Student: The target is the glutathione S-transferase UstS-like C-terminal domain-containing protein from Tetrapyrgos nigripes.

Target sequence: MPSNTRALQLAFEEAVPANIGPMFQFILIKLCDVVNPASKEYFRRTRISLFGKSVEDLVPKGKSAKVEWKKLEDGFGKIAGWMKEDKFIMGDTASFADFVIGGFLIMSKIAWGEDSQEWKDIAGWQDGRWSKLVKNLEPYYSK

Starting minibinder: SLKFKLNFNGDFGNMSFSDFYELIQKLKNEEELDEFLEAVMEAEESYYDKVEASGDDDEDTKSSAIKLEFKLMMILALYFFYREIFSNQ

Modelled complex:
Amino acid sequence: MPSNTRALQLAFEEAVPANIGPMFQFILIKLCDVVNPASKEYFRRTRISLFGKSVEDLVPKGKSAKVEWKKLEDGFGKIAGWMKEDKFIMGDTASFADFVIGGFLIMSKIAWGEDSQEWKDIAGWQDGRWSKLVKNLEPYYSK
Amino acid sequence: SLKFKLNFNGDFGNMSFSDFYELIQKLKNEEELDEFLEAVMEAEESYYDKVEASGDDDEDTKSSAIKLEFKLMMILALYFFYREIFSNQ
Repeated sequence: MPSNTRALQLAFEEAVPANIGPMFQFILIKLCDVVNPASKEYFRRTRISLFGKSVEDLVPKGKSAKVEWKKLEDGFGKIAGWMKEDKFIMGDTASFADFVIGGFLIMSKIAWGEDSQEWKDIAGWQDGRWSKLVKNLEPYYSK
Repeated sequence: SLKFKLNFNGDFGNMSFSDFYELIQKLKNEEELDEFLEAVMEAEESYYDKVEASGDDDEDTKSSAIKLEFKLMMILALYFFYREIFSNQ
């Protein structure tokens, strides 16, 4: 890691939960199914200890679901606004921030499935910017 | 194998996301990545076991839980990103 990026890394660590933190309410129930089998019961057990309720009960209901999903869209919109026309968060070269955001997108696609409404929503937000980011990251994780 | 070297001396709550990001960059294959996630999960469970054993269930403990959840979520995001890297090699 270049030594002159540590402050940006720390700032990014605060920016992600501030903007896309609402995702956890929706996705934890699905993450139980995509972690390795040895971790599944551990994941459920720790979430019960942490929140005092099951991952199923964390999912927002009714009007709250719409509000929280809109917050997530707006959070991604804020990140997109920072990037403007840049290919990656730091410009033309992918860095840790792109790998984290790309990881959230890949995790979302795996957890909900490519055909899910949740992934279709995310993939279409901000004029398809997040689909494009995943494609742009392919040279970093594909042959 | 990295399993024993990933025994985090501090508990999960004392390590920053930067610490985990530094570790994940050193991983060489999918086996090490799975060992990393298992070690993270064990560290998180150990942390919550300590909190439970102390009997401290106040609102400050619950508020801190949200910050720890966001840390785990960022670690999981990196796990899935690196899983794609290793599965495409």

Tutor: Every structure and outcome we discuss is a model's prediction, not an experimental measurement.

Student: In the first step, how does the binder with S18F, E45S and F70E fare against the starting design?

Tutor: It is predicted to fare better, and becomes the incumbent. In binder helix 1, F18 trades serine's hydrogen bonds for packing against the target's Q9 and F96. In helix 2, S45 holds the target's R45 by a hydrogen bond instead of a salt bridge. In helix 3, E70 keeps the target's P17 but leaves F24, while binder K67 pairs with target E14. No edit can be credited alone.

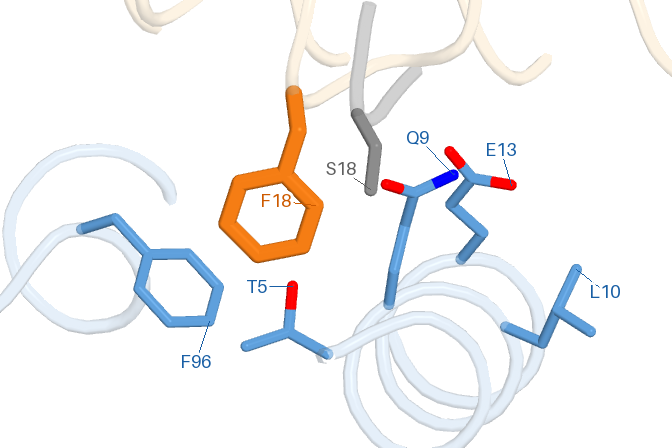
S18F near the target's Q9, E13 and F96, with the old side chain gray, the new one orange and target residues blue. These views use one predicted model apiece and draw its polar contacts as dashes; the text goes by what most predictions agree on, which may be fewer bonds.

Student: Do D58S, A65L, M73E and I85V improve the fit?

Tutor: Yes, predicted binding improves, and the incumbent now carries these too. Loop position 58 makes no lasting contact. In helix 3, position 65 still grazes the target's L50, and V85 keeps its Y141. E73 stays against the target's F24 and F104 but loses L28. Binder M74 gains target P17 and binder F81 gains target Y140, yet other contacts vanish, so the cause is unclear.

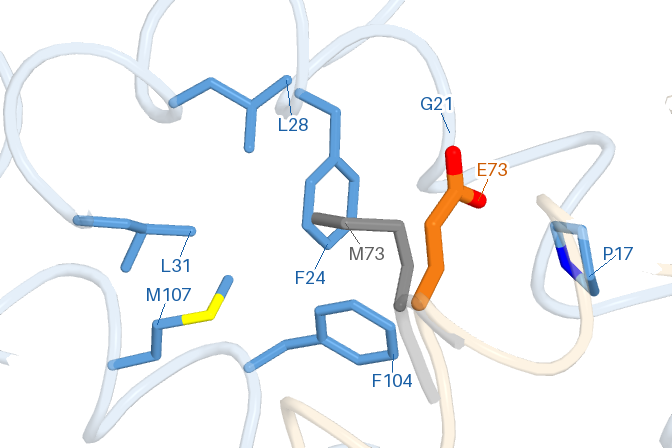
M73E beside the target's F24, L28 and F104.

Student: Do F18L, D34E and E44P compromise binding?

Tutor: No, the prediction matches the incumbent, which stays on a tie. L18 still covers the target's Q9 and F96. In helix 2, E34 gains a hydrogen bond to target N36, while P44 gives up the salt bridge to target R47 and rests on Y42. That bridge seems dispensable, or its loss is offset.

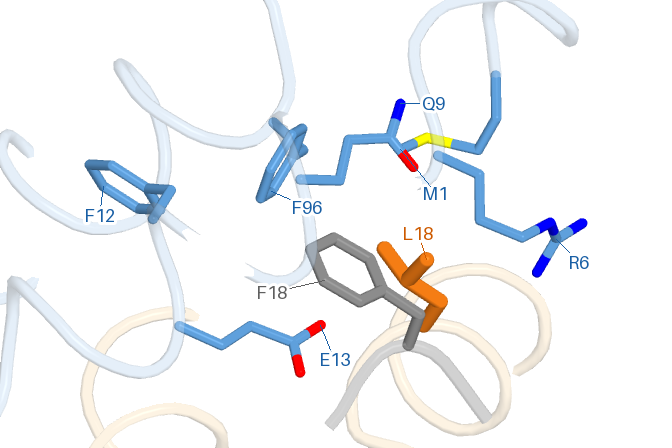
F18L with the target's M1, Q9, E13 and F96.

Student: Are M41F, E44D and E84K harmful or helpful?

Tutor: Neither, the model suggests. F41 lies against the target's S39, Y42 and F43, as methionine does. The shorter D44 swaps target R47 for a hydrogen bond to Y42. In helix 3, K84 keeps the target's I106 and Y141 despite the reversed charge, so the side chain's carbon stem may be what counts.

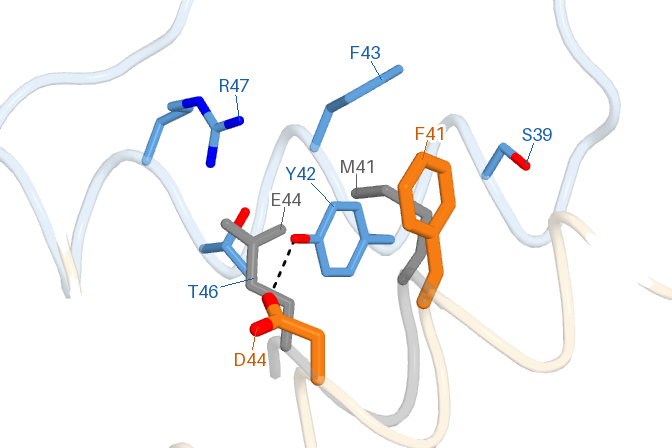
M41F and E44D near the target's Y42, F43 and R47.

Student: Is the variant with F18M, Y21H and F80T predicted to bind more strongly?

Tutor: No, it is predicted to bind far more weakly, and is dropped. M18 and H21, in helix 1, both still touch the target's F96. In helix 3, however, F80 fills a hydrophobic patch of target L31, V34, V35, M107 and I110, whereas the small, polar threonine reaches only I106 and M107. That lost burial is the likeliest cause, though it isn't isolated.

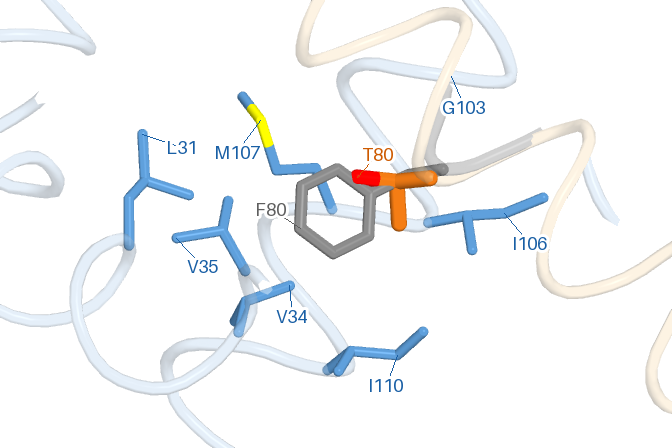
F80T among the target's L31, V34, V35, I106, M107 and I110.

Student: How do Y21M, E42V and A77Y compare with the incumbent?

Tutor: They fare worse in the prediction and are discarded. M21 keeps the target's F96, and V42 its Y42. In helix 3, A77 sits against target V100, G103 and F104; tyrosine also reaches V16, I20, F24 and M107. But binder F80 loses target I110, and binder F18 loses F96. Perhaps the ring wedges apart a spot sized for alanine.

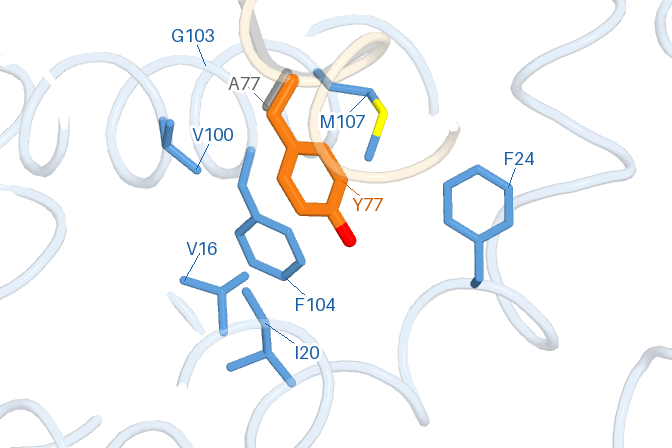
A77Y with the target's F24, V100, G103, F104 and M107.

Student: Do F17E, E42S, Y48I and V85L improve complementarity?

Tutor: No, computed binding worsens, so the incumbent stands. In helix 1, E17 loses phenylalanine's contact with the target's V100 and brings a negative charge close to its E13, a plausible double penalty. In helix 2, S42 only brushes target Y42, and I48 keeps T46 but loses L50. L85 adds a backbone hydrogen bond to target Y141, without rescuing the set.

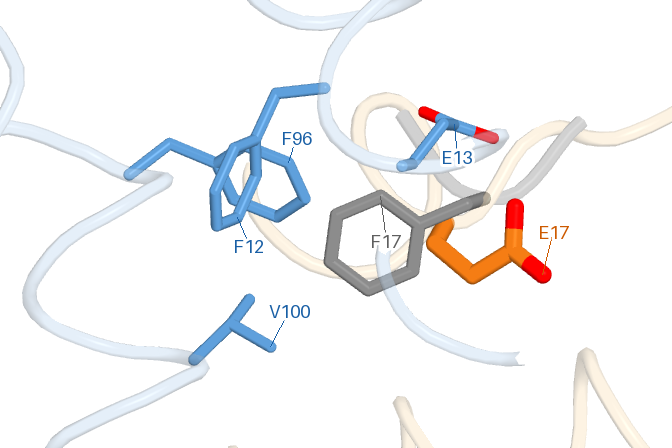
F17E beside the target's E13 and V100.

Student: Do F18L, Y21H, E52Q and L78S compromise binding?

Tutor: Yes, they are predicted to, and none is kept. L18 and H21 still meet the target's F96, and position 52, in helix 2, has no stable contact either way. In helix 3, serine abandons leucine's packing on target F99 and V100, probably leaving a hydrophobic gap. H21 may contribute too, since every variant replacing Y21 so far loses.

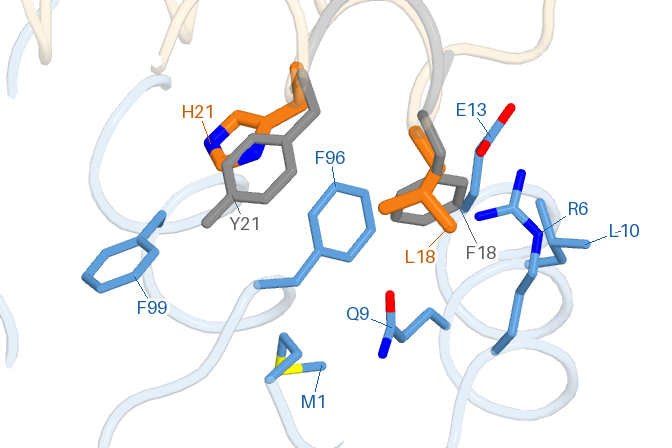
F18L and Y21H near the target's R6, L10 and F96.

Student: Are E70R, E73I and Y79I helpful or harmful?

Tutor: Harmful, by the prediction, so they are set aside. R70 forms a salt bridge with the target's E14, but binder K67 loses its own, which suggests a mere exchange. I73 touches target F24 and F104 as glutamate does, and I79, also in helix 3, loses a faint contact with target V35. These shifts don't clearly explain the decline.

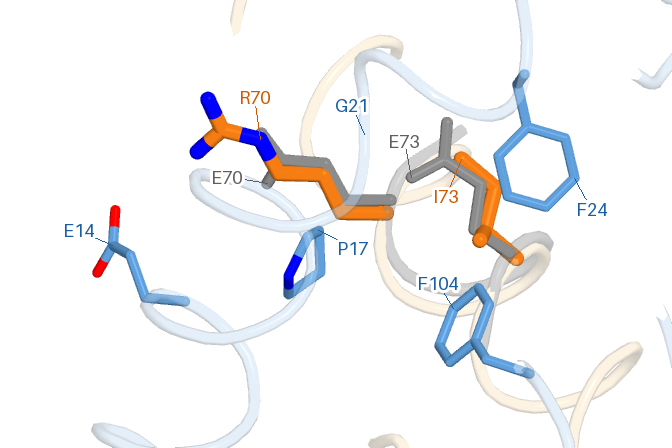
E73I and E70R with the target's E14, P17, F24 and F104.

Student: Should we expect stronger binding from N9E, L37F, M41Q and R83K?

Tutor: No, predicted binding is comparable, and the incumbent stays. Loop position 9 remains off the interface. In helix 2, F37 loses the target's V35 and just grazes S39, while Q41 leaves F43 but hydrogen-bonds to S39. In helix 3, K83 drops arginine's hydrogen bond to the backbone of target V34. These contacts look replaceable.

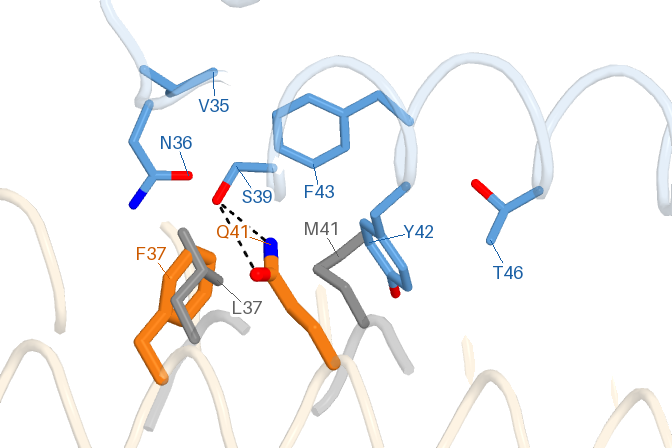
M41Q and L37F near the target's V35, S39, Y42 and F43.

Student: How does the variant with L37F, Y48N and E73L fare?

Tutor: About equally in the model, so it isn't adopted. F37 now lies against the target's S39 and F43. N48 gives up most of tyrosine's contact with target T46 and L50, and L73 keeps only F24. A hydrophobic residue at 73 might seem a natural partner for that ring, but it brings no evident gain in this combination.

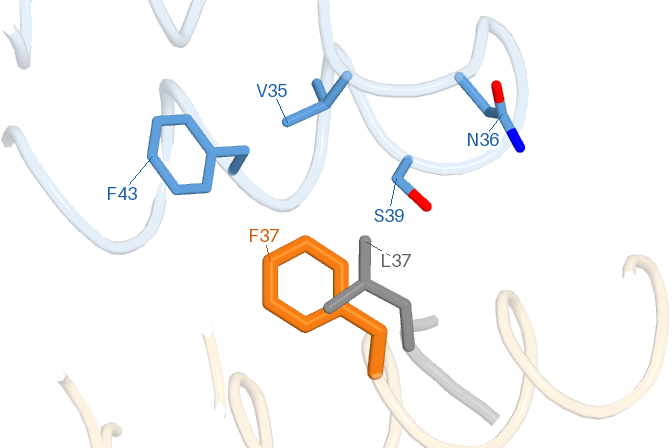
L37F with the target's V35, N36, S39 and F43.

Student: Do K5S, F18S and E70N improve the fit?

Tutor: No, predicted binding is essentially unchanged, as is the incumbent. Loop position 5 has no steady partner. S18 only skims the target's M1, Q9 and E13 and leaves F96, which binder F17 picks up. N70 keeps target P17. Restoring serine costs little here, so S18F may not be what drives the first step's gain.

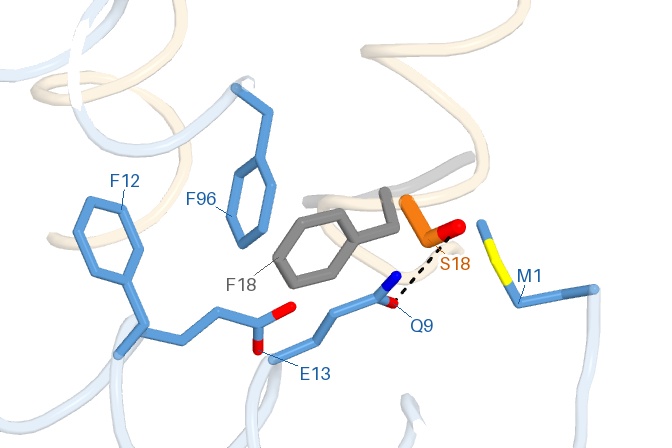
F18S near the target's M1, Q9, E13 and F96.

Student: Do D34S, L72W, E84F and N88L compromise binding?

Tutor: Yes, the prediction is far worse, and they are rejected. The model can't place this binder reliably, so there are no new contacts to read. In the incumbent, D34 grazes the target's N36 and L72, in helix 3, has no regular partner. E84 rests on target I106 and Y141, and N88 hydrogen-bonds to the backbone of Y141. Added bulk might disturb helix 3, but that is a guess.

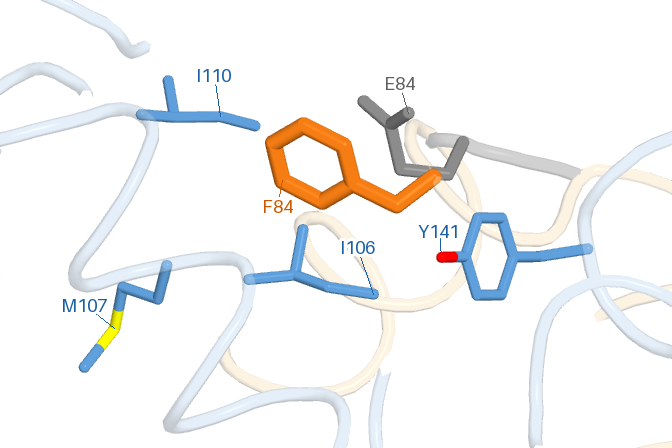
E84F, with the variant laid onto the earlier design's pose, near the target's I106, I110 and Y141.

Student: Are F17P, L72I, L76I and L78A harmful or helpful?

Tutor: Harmful, the model indicates, so the incumbent holds. I72 stays clear of the target, and I76, in helix 3, keeps its F43 and adds F24. But P17 loses target V100 and the backbone hydrogen bond to E13, while A78 no longer reaches F99 or V100. As with F17E and L78S, uncovering this hydrophobic surface probably costs the design.

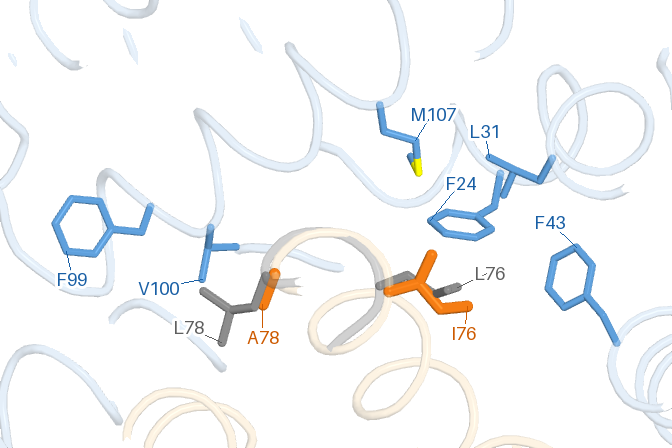
L76I and L78A with the target's F24, F43, F99 and V100.

Student: Is the variant with F18S, M41I, S45N and N88W predicted to bind more strongly?

Tutor: No, it is predicted to be comparable, and isn't kept. S18 again makes only light contact. I41 trades the target's F43 for A38, and N45 keeps hydrogen bonding to its R45. W88 lies on target Y141 and S142 without asparagine's backbone hydrogen bond, so losing that bond is unlikely by itself to explain the collapse of the N88L variant.

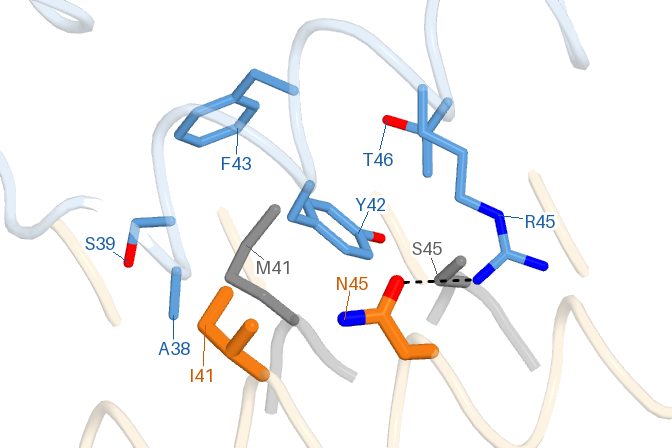
M41I and S45N near the target's A38, Y42, F43 and R45.

Student: How do L37I, E44K and E52W fare against the incumbent?

Tutor: About equally in the prediction, so they aren't carried forward. I37 shifts from the target's V35 and S39 to N36. K44 exchanges the bridge to target R47 for a hydrogen bond to Y42, and W52 reaches target S49. Helix 2 again appears able to swap partners at little cost.

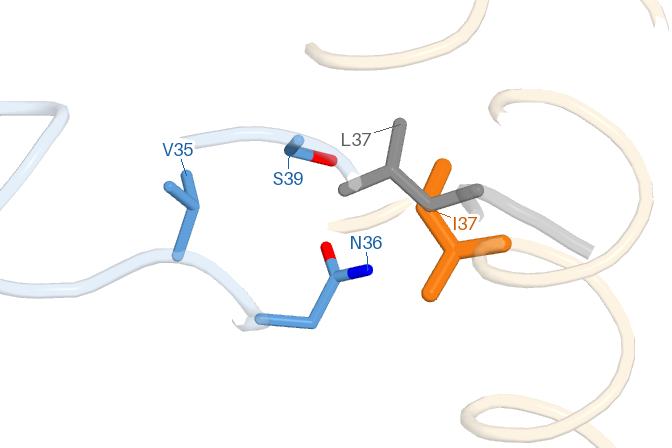
L37I beside the target's V35, N36 and S39.

Student: Which design is best overall?

Tutor: The incumbent from the second step, carrying S18F, E45S, D58S, A65L, F70E, M73E and I85V. It is predicted to bind better than the start, with a confidently modelled interface.

Final sequence: SLKFKLNFNGDFGNMSFFDFYELIQKLKNEEELDEFLEAVMEAESSYYDKVEASGDDSEDTKSSLIKLEEKLEMILALYFFYREVFSNQ

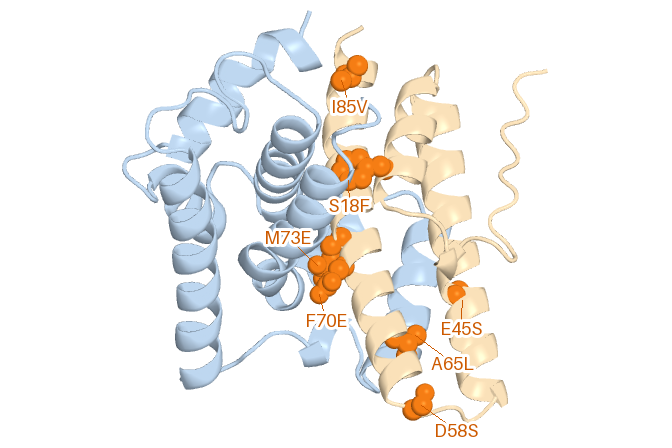
The final complex, with the target pale blue, the binder pale orange and side chains that differ from the start as orange spheres.

Student: What does this target want from a binder?

Tutor: The predictions favor a hydrophobic face on helix 3, though every lesson is inferred from grouped edits. They favor a large nonpolar residue at binder position 80 for the target's L31, V34, M107 and I110, a small one at 77 opposite G103, and leucine at 78 against F99 and V100. Binder M74 and F81 also pack broadly, but no edit tests them. In helix 1, F17 seems worth keeping over target V100, as does Y21 against F96.

Binder positions 18, 37, 41, 44 and 45 accept varied side chains, and extra salt bridges or contacts guarantee nothing. The predictions disfavor shrinking 78 or 80, enlarging 77, and putting an acid or proline at 17 beside the target's E13, and they urge caution about bulky aromatics at 72 and 84 together.